A polar surface offers a binder partners to pair with, and a pocket offers room to bury a side chain. The site on this bacterial DUF4286 family protein poses a mixed problem: it is largely helical, with small nonpolar side chains lying among charged ones. A nanobody must cover the former while accommodating the latter. Wherever this account speaks of a structure or an effect on binding, it means a computed prediction, not a measurement.

The target, possibly one domain of a larger protein: MLVYSVTASVVKEVAPEWLHWMQRTHIPEVMATGFFTDYTLHRLVQPVVDPERVTFNIHYRCASMGELARYRKEAAPALQQAHQQRYGERVLAFRSILSEL

The starting nanobody: QVQLQESGGGLVQPGGSLRLSCAASGFTISDYAMGWFRQAPGKEREFVAASYGESGYTNYADSVKGRFTISTDNAKNTVYLQMNSLNSGDTAVYYCAALDLRSGKQANLENMDYWGQGTQVTVSS

This is the structural model for those sequences.
Amino acid sequence: MLVYSVTASVVKEVAPEWLHWMQRTHIPEVMATGFFTDYTLHRLVQPVVDPERVTFNIHYRCASMGELARYRKEAAPALQQAHQQRYGERVLAFRSILSEL
Amino acid sequence: QVQLQESGGGLVQPGGSLRLSCAASGFTISDYAMGWFRQAPGKEREFVAASYGESGYTNYADSVKGRFTISTDNAKNTVYLQMNSLNSGDTAVYYCAALDLRSGKQANLENMDYWGQGTQVTVSS
């Protein structure tokens, strides 16, 4: 099982609104595509990297590298563009692929 | 009351084009995954195309890629299916379907919340 990990650094003034939009709109759209079986969402409590920003992590679980590659090619561009258009540089994201051991 | 009302079906010659419409009431289509499915005589219902909420993401069955285009008009609360280069294999009843994205479910045949009554498309030789 693979984990598509998205770590988001969000300007603190928009973080409550971003979190609401993520849970109500963006994450549901990602899940509806069927590429991922489940997700988890966490807020970084420690360390405090930048007091003016809040860091969140989303883990999306995916059955195979083949399915994840298809997601990244076919669906991710539109979903990431929607996020980018809404938040711009107020949210910085780091993406990685993890394998469950 | 939630309703999905398809229109635009009919007879068309091979190579022709047709545009299906699905007017939705009782919900806002931008909160939903909107899909088109079809069922040919003696066959099981199959996925055709879907549009996912606000992102603009769309996907298609391999058999219709490049020929069919799903689109939405949020002001009219209506989803469309533009069908080009039609052939006899496209003859079917076409169904509009909707899934509330807030459910967290995958948009597929098994999970769709609402279905229209269907509109017949017939490609005659």

Residues are numbered sequentially along each chain, without an antibody numbering scheme. Every edit is in the nanobody, and target residues are identified as such. Each design is built on and compared with the template, the best design so far.

## Design 1: position 107

Ala107Leu enlarges a CDR3 residue whose backbone forms a hydrogen bond with the backbone of target Ala32. The edit is expected to help, and this design becomes the template. The hydrogen bond persists and no new contact appears, so the contacts do not explain the gain. Leucine may support the loop's shape.

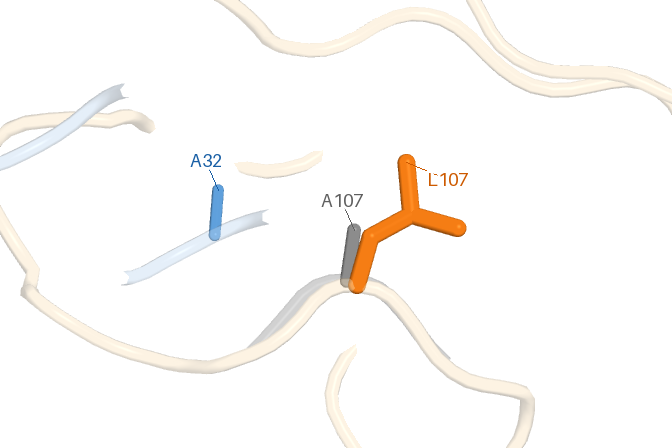
Ala107Leu beside target Ala32, with the old side chain in gray, the new one in orange and the target in blue. Each close-up shows one of several predicted models, with close polar atoms joined by dashes; the text follows the consensus of the predictions, so the two can differ.

## Design 2: positions 54, 104 and 106

Glu54Pro replaces a CDR2 residue that rests on target Thr25 and makes a backbone hydrogen bond to target Glu29. In CDR3, Gly104Ala alters a residue that grazes target Met31, and Gln106Thr one that lies against target Gly34. Together they are expected to help, and all three enter the template.

Pro54 gives up the hydrogen bond but packs against both Thr25 and Glu29 of the target. Ala104 settles onto target Met31, and Thr106 keeps the contact with target Gly34. Removing an acid near another acid, stiffening the loops and adding a methyl group against methionine are all plausible benefits, though none is tested alone.

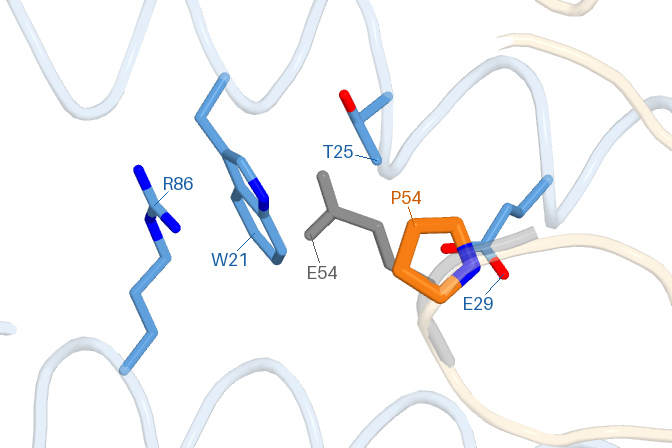
Glu54Pro with target Trp21, Thr25, Glu29 and Arg86.

## Design 3: positions 57 and 107

Tyr57Ile removes a CDR2 ring that covers target Thr33, Glu74 and Ala75, while Leu107Val shortens the residue bonded to target Ala32. The pair is expected to hurt badly.

Ile57 shifts to target Ala75, Ala78 and Leu79, and the binder's Ser55 loses touch with that leucine. Val107 retains its backbone bond, and Thr106 gains a hydrogen bond to the backbone of target Met31. These reasonable-looking contacts do not account for the loss, which could come from either edit.

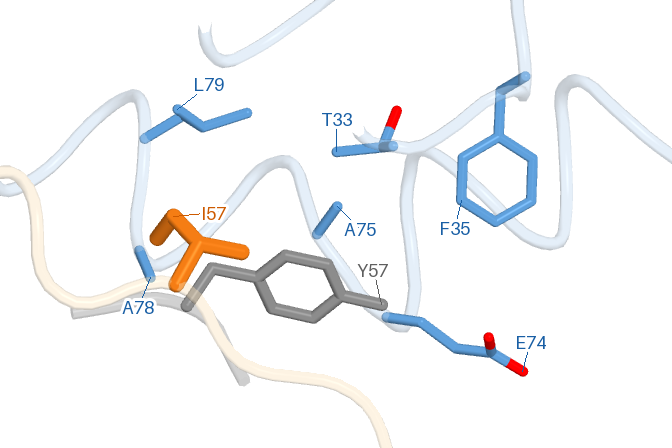
Tyr57Ile with target Thr33, Phe35, Glu74, Ala75, Ala78 and Leu79.

## Design 4: positions 31 and 106

In the template, Asp31 of CDR1 forms a salt bridge with target Arg24, and Thr106 sits against target Gly34. Asp31Ser with Thr106Tyr is expected to hurt severely, and no reliable bound arrangement emerges. Serine cannot supply the lost charge, and a tyrosine ring may be too large so close to the target's backbone.

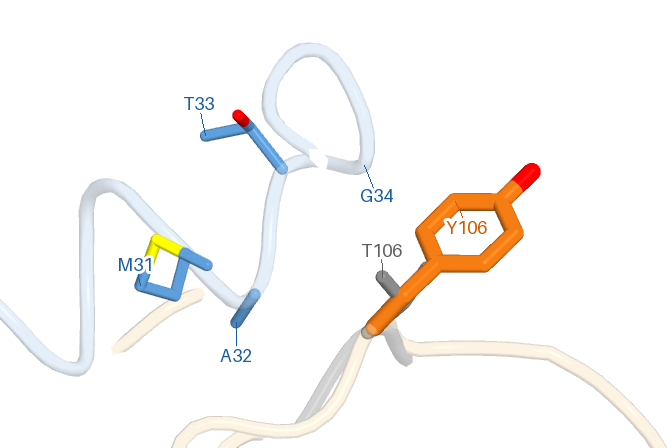
Thr106Tyr with target Met31, Ala32, Thr33 and Gly34.

## Design 5: positions 101 and 102

Leu101Tyr changes the CDR3 residue lying across target Pro28 and Glu29. Arg102Glu reverses the charge of a side chain that touches target Arg24, although both are positive. The combination is expected to hurt greatly, and the nanobody cannot be placed with confidence. An acid facing arginine looks attractive, but any benefit may be outweighed by the bulkier residue at 101 or by the loss of the binder arginine's packing.

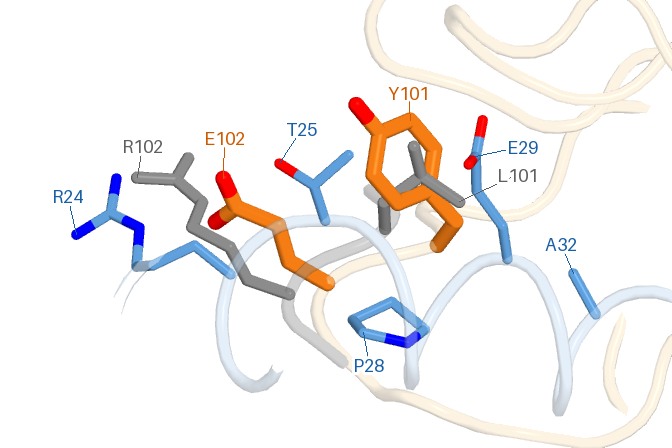
Leu101Tyr and Arg102Glu with target Arg24, Thr25, Pro28, Glu29 and Ala32.

## Design 6: position 101

Leu101Val shortens the side chain that spans target Pro28 and Glu29. By itself, this edit is expected to hurt a great deal. Val101 still meets target Pro28 but no longer reaches Glu29. Since both side chains are nonpolar, the likely issue is shape: leucine branches one carbon farther from the backbone and can cover both residues.

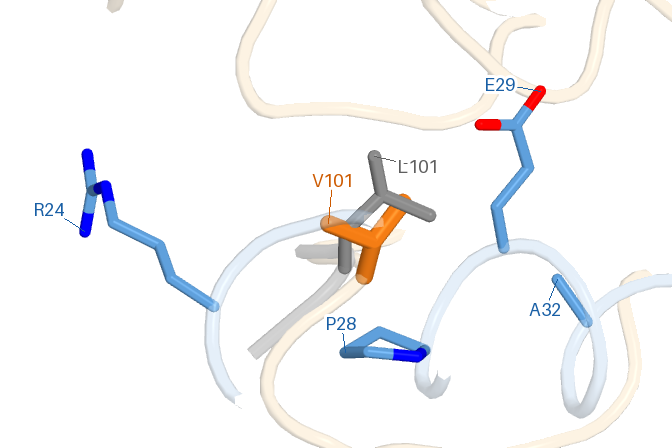
Leu101Val with target Arg24, Pro28, Glu29 and Ala32.

## Design 7: positions 33 and 101

Ala33Leu enlarges a CDR1 residue that only brushes target Ala32, and Leu101Trp puts a double ring in place of the leucine on target Pro28 and Glu29. These edits are expected to hurt heavily, leaving the binding geometry uncertain. Both add volume against the same helix, which may hold the surfaces apart.

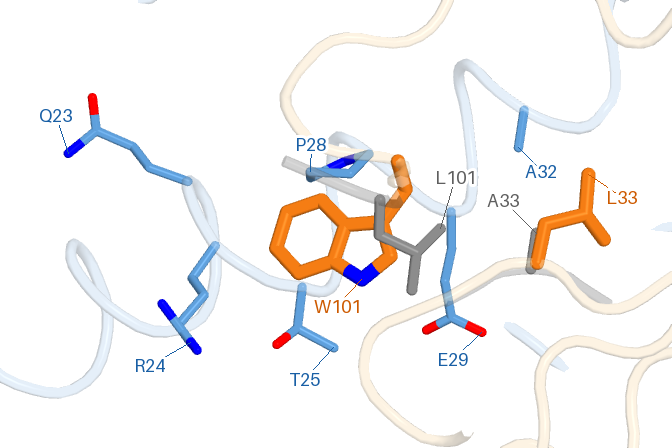
Leu101Trp and Ala33Leu, overlaid on the template's pose, with target Gln23, Arg24, Thr25, Pro28, Glu29 and Ala32.

## Design 8: positions 31 and 107

Asp31Trp replaces the salt-bridge partner of target Arg24, and Leu107Met alters the residue whose backbone pairs with target Ala32. The design is expected to hurt binding considerably. Trp31 lies against the target's arginine, and Met107 preserves the backbone bond. Aromatic packing may be a poor substitute for charge pairing here, though methionine could also be responsible.

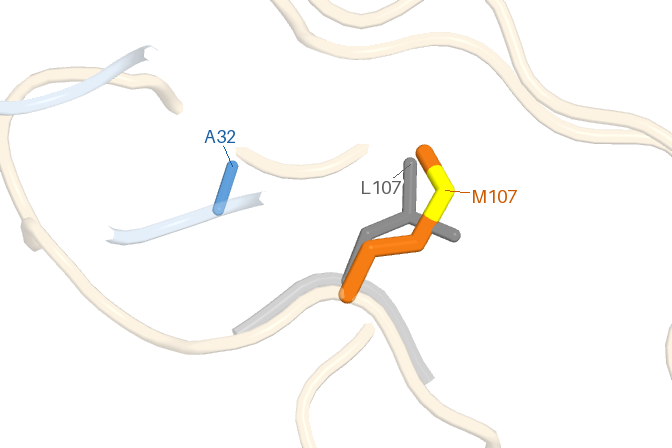
Leu107Met with target Ala32.

## Design 9: positions 54, 101 and 105

Pro54Arg changes the contact with target Thr25 and Glu29, and Leu101Ile the one with target Pro28 and Glu29. Lys105Tyr replaces a CDR3 residue at the fringe of target Met31 and Ala32. The three are expected to hurt sharply, and no dependable complex is predicted. Arginine sacrifices proline's rigidity, isoleucine branches early as valine does, and tyrosine adds bulk. Any of these could matter.

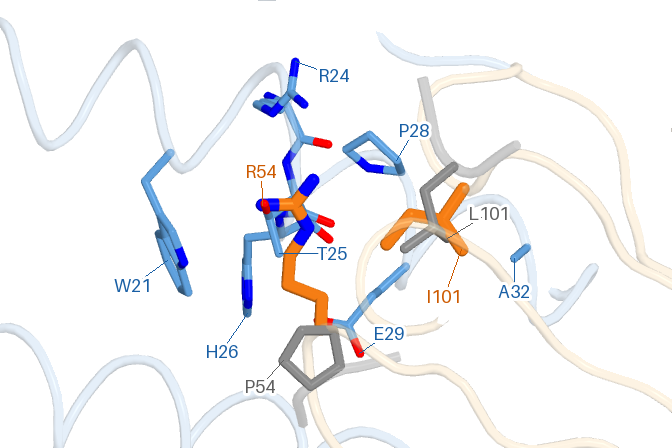
Pro54Arg and Leu101Ile, overlaid on the template's pose, with target Trp21, Arg24, Thr25, His26, Pro28, Glu29 and Ala32.

## Design 10: position 105

Lys105Tyr now stands alone, replacing a lysine in only glancing contact with target Met31 and Ala32. It is expected to hurt badly, again with no trustworthy placement of the nanobody. So light a contact does not explain so large an effect; the ring may crowd the helix or reshape CDR3. This edit could suffice to explain design 9, which therefore says little about its other two edits.

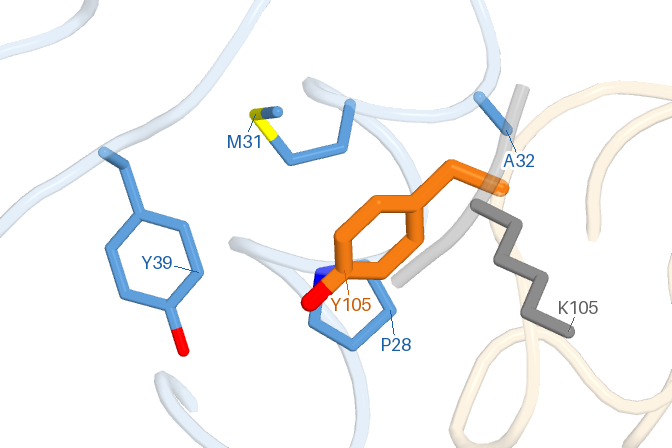
Lys105Tyr with target Pro28, Met31, Ala32 and Tyr39.

## Design 11: positions 57, 101 and 102

Tyr57Glu replaces the ring on target Thr33, Glu74 and Ala75. Leu101Met unbranches the side chain on target Pro28 and Glu29, and Arg102Ala truncates the one beside target Arg24. The set is expected to hurt severely, and the bound orientation becomes uncertain. Glu57 would bring a negative charge near target Glu74, while both CDR3 edits may loosen the packing.

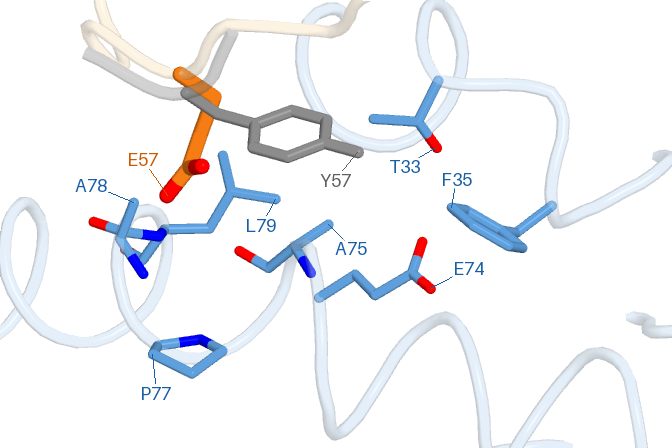
Tyr57Glu, overlaid on the template's pose, with target Thr33, Phe35, Glu74, Ala75, Pro77, Ala78 and Leu79.

## Design 12: positions 52, 55 and 102

Tyr52Glu removes a CDR2 ring from target Ala32 and Thr33. Ser55Gly strips the side chain from a residue that touches target Leu79 and bonds to target Glu29 through both hydroxyl and backbone. Arg102Asn shortens the neighbor of target Arg24. Together they are expected to hurt greatly, and no convincing complex forms in the model. Losing a hydrogen-bond donor to target Glu29 while introducing an acid nearby is one plausible cause.

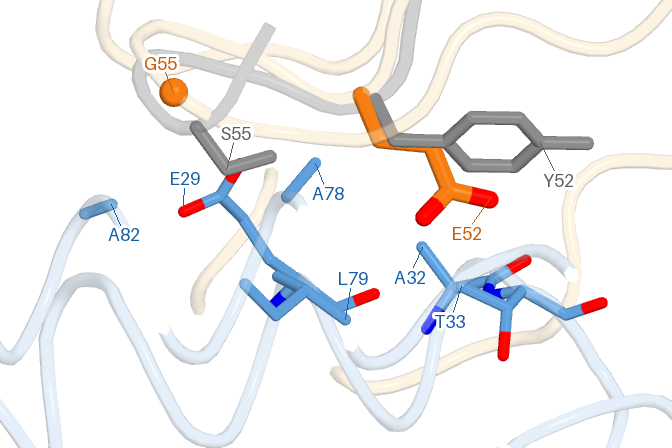
Ser55Gly and Tyr52Glu, overlaid on the template's pose, with target Glu29, Ala32, Thr33, Ala78, Leu79 and Ala82.

## Design 13: positions 52, 101 and 107

Tyr52Lys and Leu101Lys place positive charges where the template covers target Ala32 and Thr33, and target Pro28 and Glu29, respectively. Leu107Ile moves the branch in the residue bonded to target Ala32. The result is expected to hurt binding heavily, with no well-defined docking. Although target Glu29 is close, burying lysines on a partly nonpolar surface may cost more than charge pairing returns.

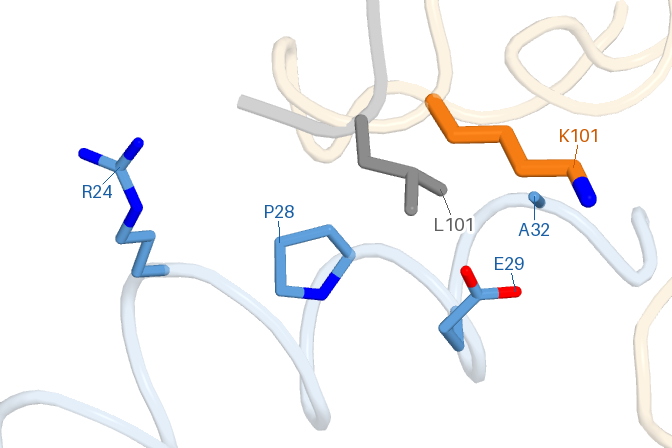
Leu101Lys with target Arg24, Pro28, Glu29 and Ala32.

## Design 14: positions 31, 52 and 104

Asp31Ser removes the charge paired with target Arg24, Tyr52Lys replaces the ring over target Ala32 and Thr33, and Ala104Pro alters the contact with target Met31. A large penalty follows: the edits are expected to hurt, and the nanobody's position is unresolved. With all three loops changed, the lost salt bridge, the lost ring and proline's backbone constraint cannot be separated.

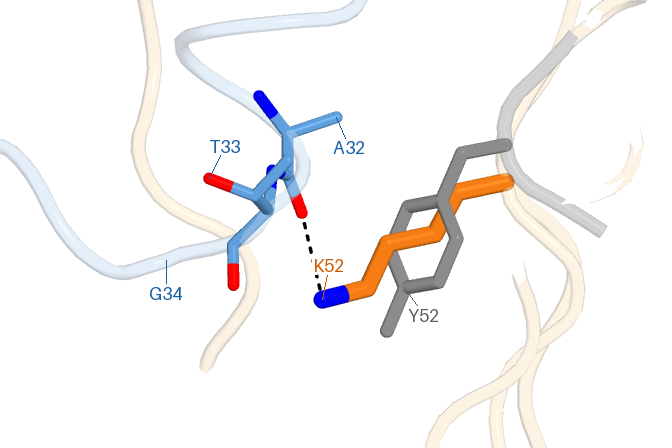
Tyr52Lys with target Ala32, Thr33 and Gly34.

## Design 15: positions 102 and 107

Arg102Ser shortens the side chain resting against target Arg24, and Leu107Ile changes the backbone partner of target Ala32. This pair is expected to hurt substantially. Ser102 makes no lasting contact, Ile107 keeps the backbone bond, and the binder's Tyr57 slips off target Glu74. Arginine's packing may be worth more than its repulsion costs, or early branching at 107, also present in design 3, may disturb the loop.

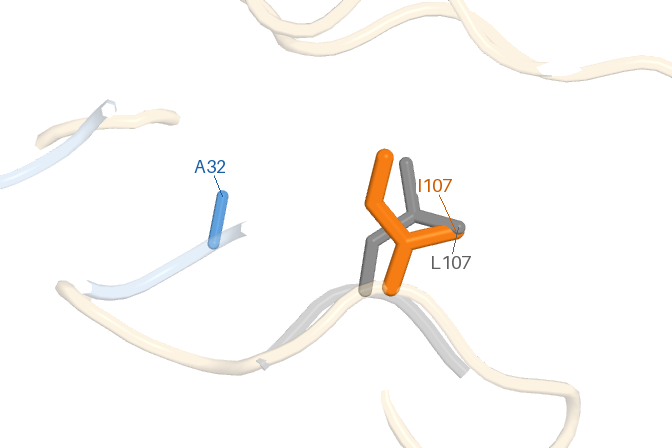
Leu107Ile with target Ala32.

## Design 16: positions 57 and 59

Tyr57Val replaces the ring on target Thr33, Glu74 and Ala75, while Asn59Gly trims a CDR2 residue with no persistent target contact. The pair is expected to help, and both edits join the template.

Val57 packs against target Ala75 and Leu79, and Gly59 remains out of contact. The binder's Ser55 leaves target Leu79, but its framework Lys65 gains a salt bridge with target Glu74, and its Thr106 bonds to the backbone of target Met31. The smaller side chains may give the lysine access to the acid. Design 3 shows similar shifts without this salt bridge, which makes the bridge a candidate explanation, although that design also changes position 107.

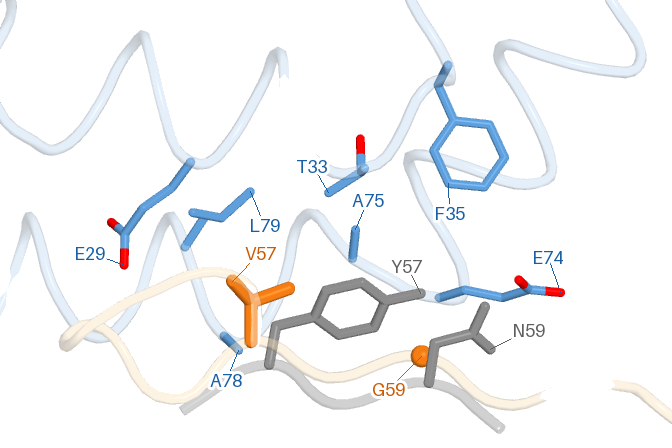
Tyr57Val and Asn59Gly with target Glu29, Thr33, Phe35, Glu74, Ala75, Ala78 and Leu79.

## Design 17: positions 101 and 106

Leu101Phe makes the contact with target Pro28 and Glu29 aromatic. Thr106Val replaces a residue that touches target Gly34 and now bonds to the backbone of target Met31. The edits are expected to hurt badly. Both new residues keep their packing partners, but the hydrogen bond disappears. Valine has threonine's shape without its hydroxyl, which suggests one cause; a poorer fit of the ring at 101 is another.

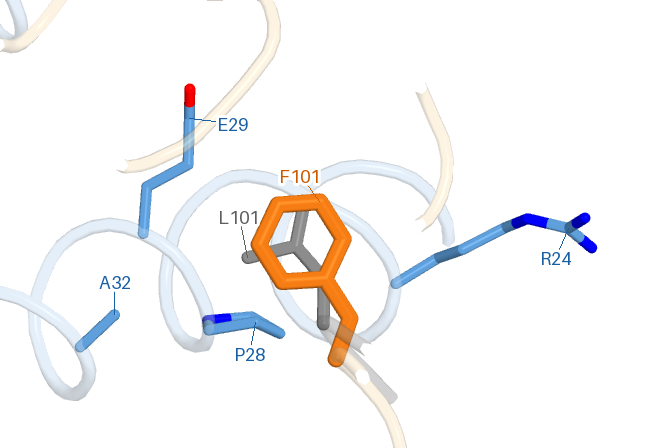
Leu101Phe with target Arg24, Pro28, Glu29 and Ala32.

## Design 18: positions 52 and 101

Tyr52Gln exchanges the ring on target Ala32 and Thr33 for an amide, and Leu101Pro replaces the leucine on target Pro28 and Glu29. Binding is expected to be hurt severely, and the model offers no reliable arrangement. Both edits reduce the nonpolar cover over the helix, and proline may also bend CDR3.

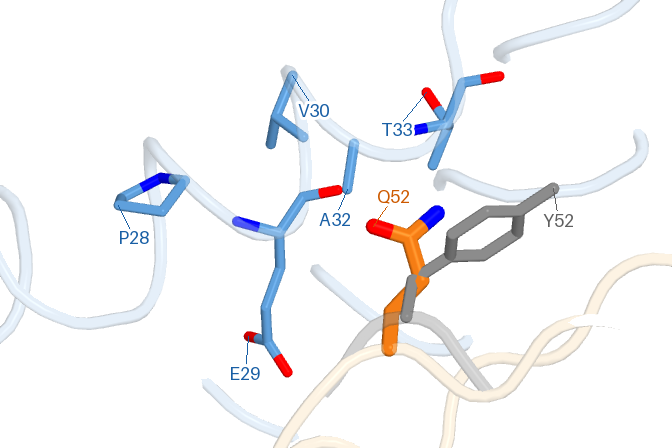
Tyr52Gln, overlaid on the template's pose, with target Pro28, Glu29, Val30, Ala32 and Thr33.

## Design 19: positions 52, 54 and 105

Tyr52Ile changes the residue on target Ala32 and Thr33, Pro54His the one on target Thr25 and Glu29, and Lys105Leu the one skimming target Met31 and Ala32. The combination is expected to hurt greatly, leaving the complex poorly defined. Isoleucine lacks tyrosine's flat face, histidine frees the backbone and leucine removes a charge, but their contributions remain unknown.

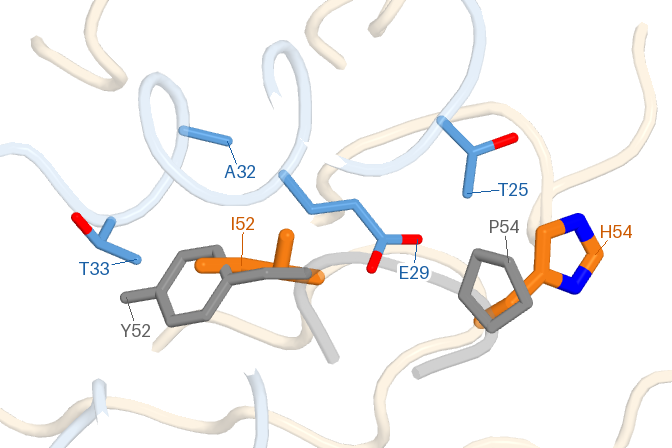
Tyr52Ile and Pro54His with target Thr25, Glu29, Ala32 and Thr33.

## What the target asks of a binder

Design 16 is the best overall, carrying Glu54Pro, Tyr57Val, Asn59Gly, Gly104Ala, Gln106Thr and Ala107Leu. Its interface is modelled with confidence, and it is predicted to bind far better than the starting nanobody.

Its sequence: QVQLQESGGGLVQPGGSLRLSCAASGFTISDYAMGWFRQAPGKEREFVAASYGPSGVTGYADSVKGRFTISTDNAKNTVYLQMNSLNSGDTAVYYCAALDLRSAKTLNLENMDYWGQGTQVTVSS

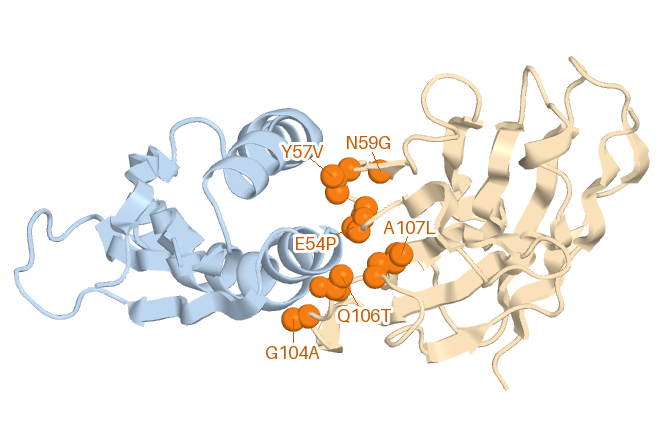
The whole final complex, with the target in pale blue, the nanobody in pale orange and the side chains that differ from the start as orange spheres.

The predictions favor closely fitted cover for the target's helix from Thr25 to Thr33, supplied by the binder's Tyr52, Pro54, Leu101 and Ala104. Single edits support leucine over valine at 101 and leucine over alanine at 107, where the backbone pairs with target Ala32. Small hydroxyl side chains provide polar anchors: Ser55 to target Glu29, and Thr106 to the backbone of target Met31. On the other helix, the favored arrangement is a compact Val57 against target Ala75 and Leu79, accompanied by Gly59, with Lys65 reaching target Glu74.

The predictions most directly disfavor shortening Leu101 to valine and putting tyrosine in place of Lys105. Every design that replaces the binder's Asp31, Tyr52 or Arg102 also fares much worse, though always alongside other edits. Keeping them is the cautious choice, even though Arg102 faces a like charge and the Asp31 salt bridge is not among the final design's main contacts. Across this site, the predictions favor side chains of matching shape with well-placed polar partners, and give no encouragement to adding large rings or putting charges on the nonpolar patches.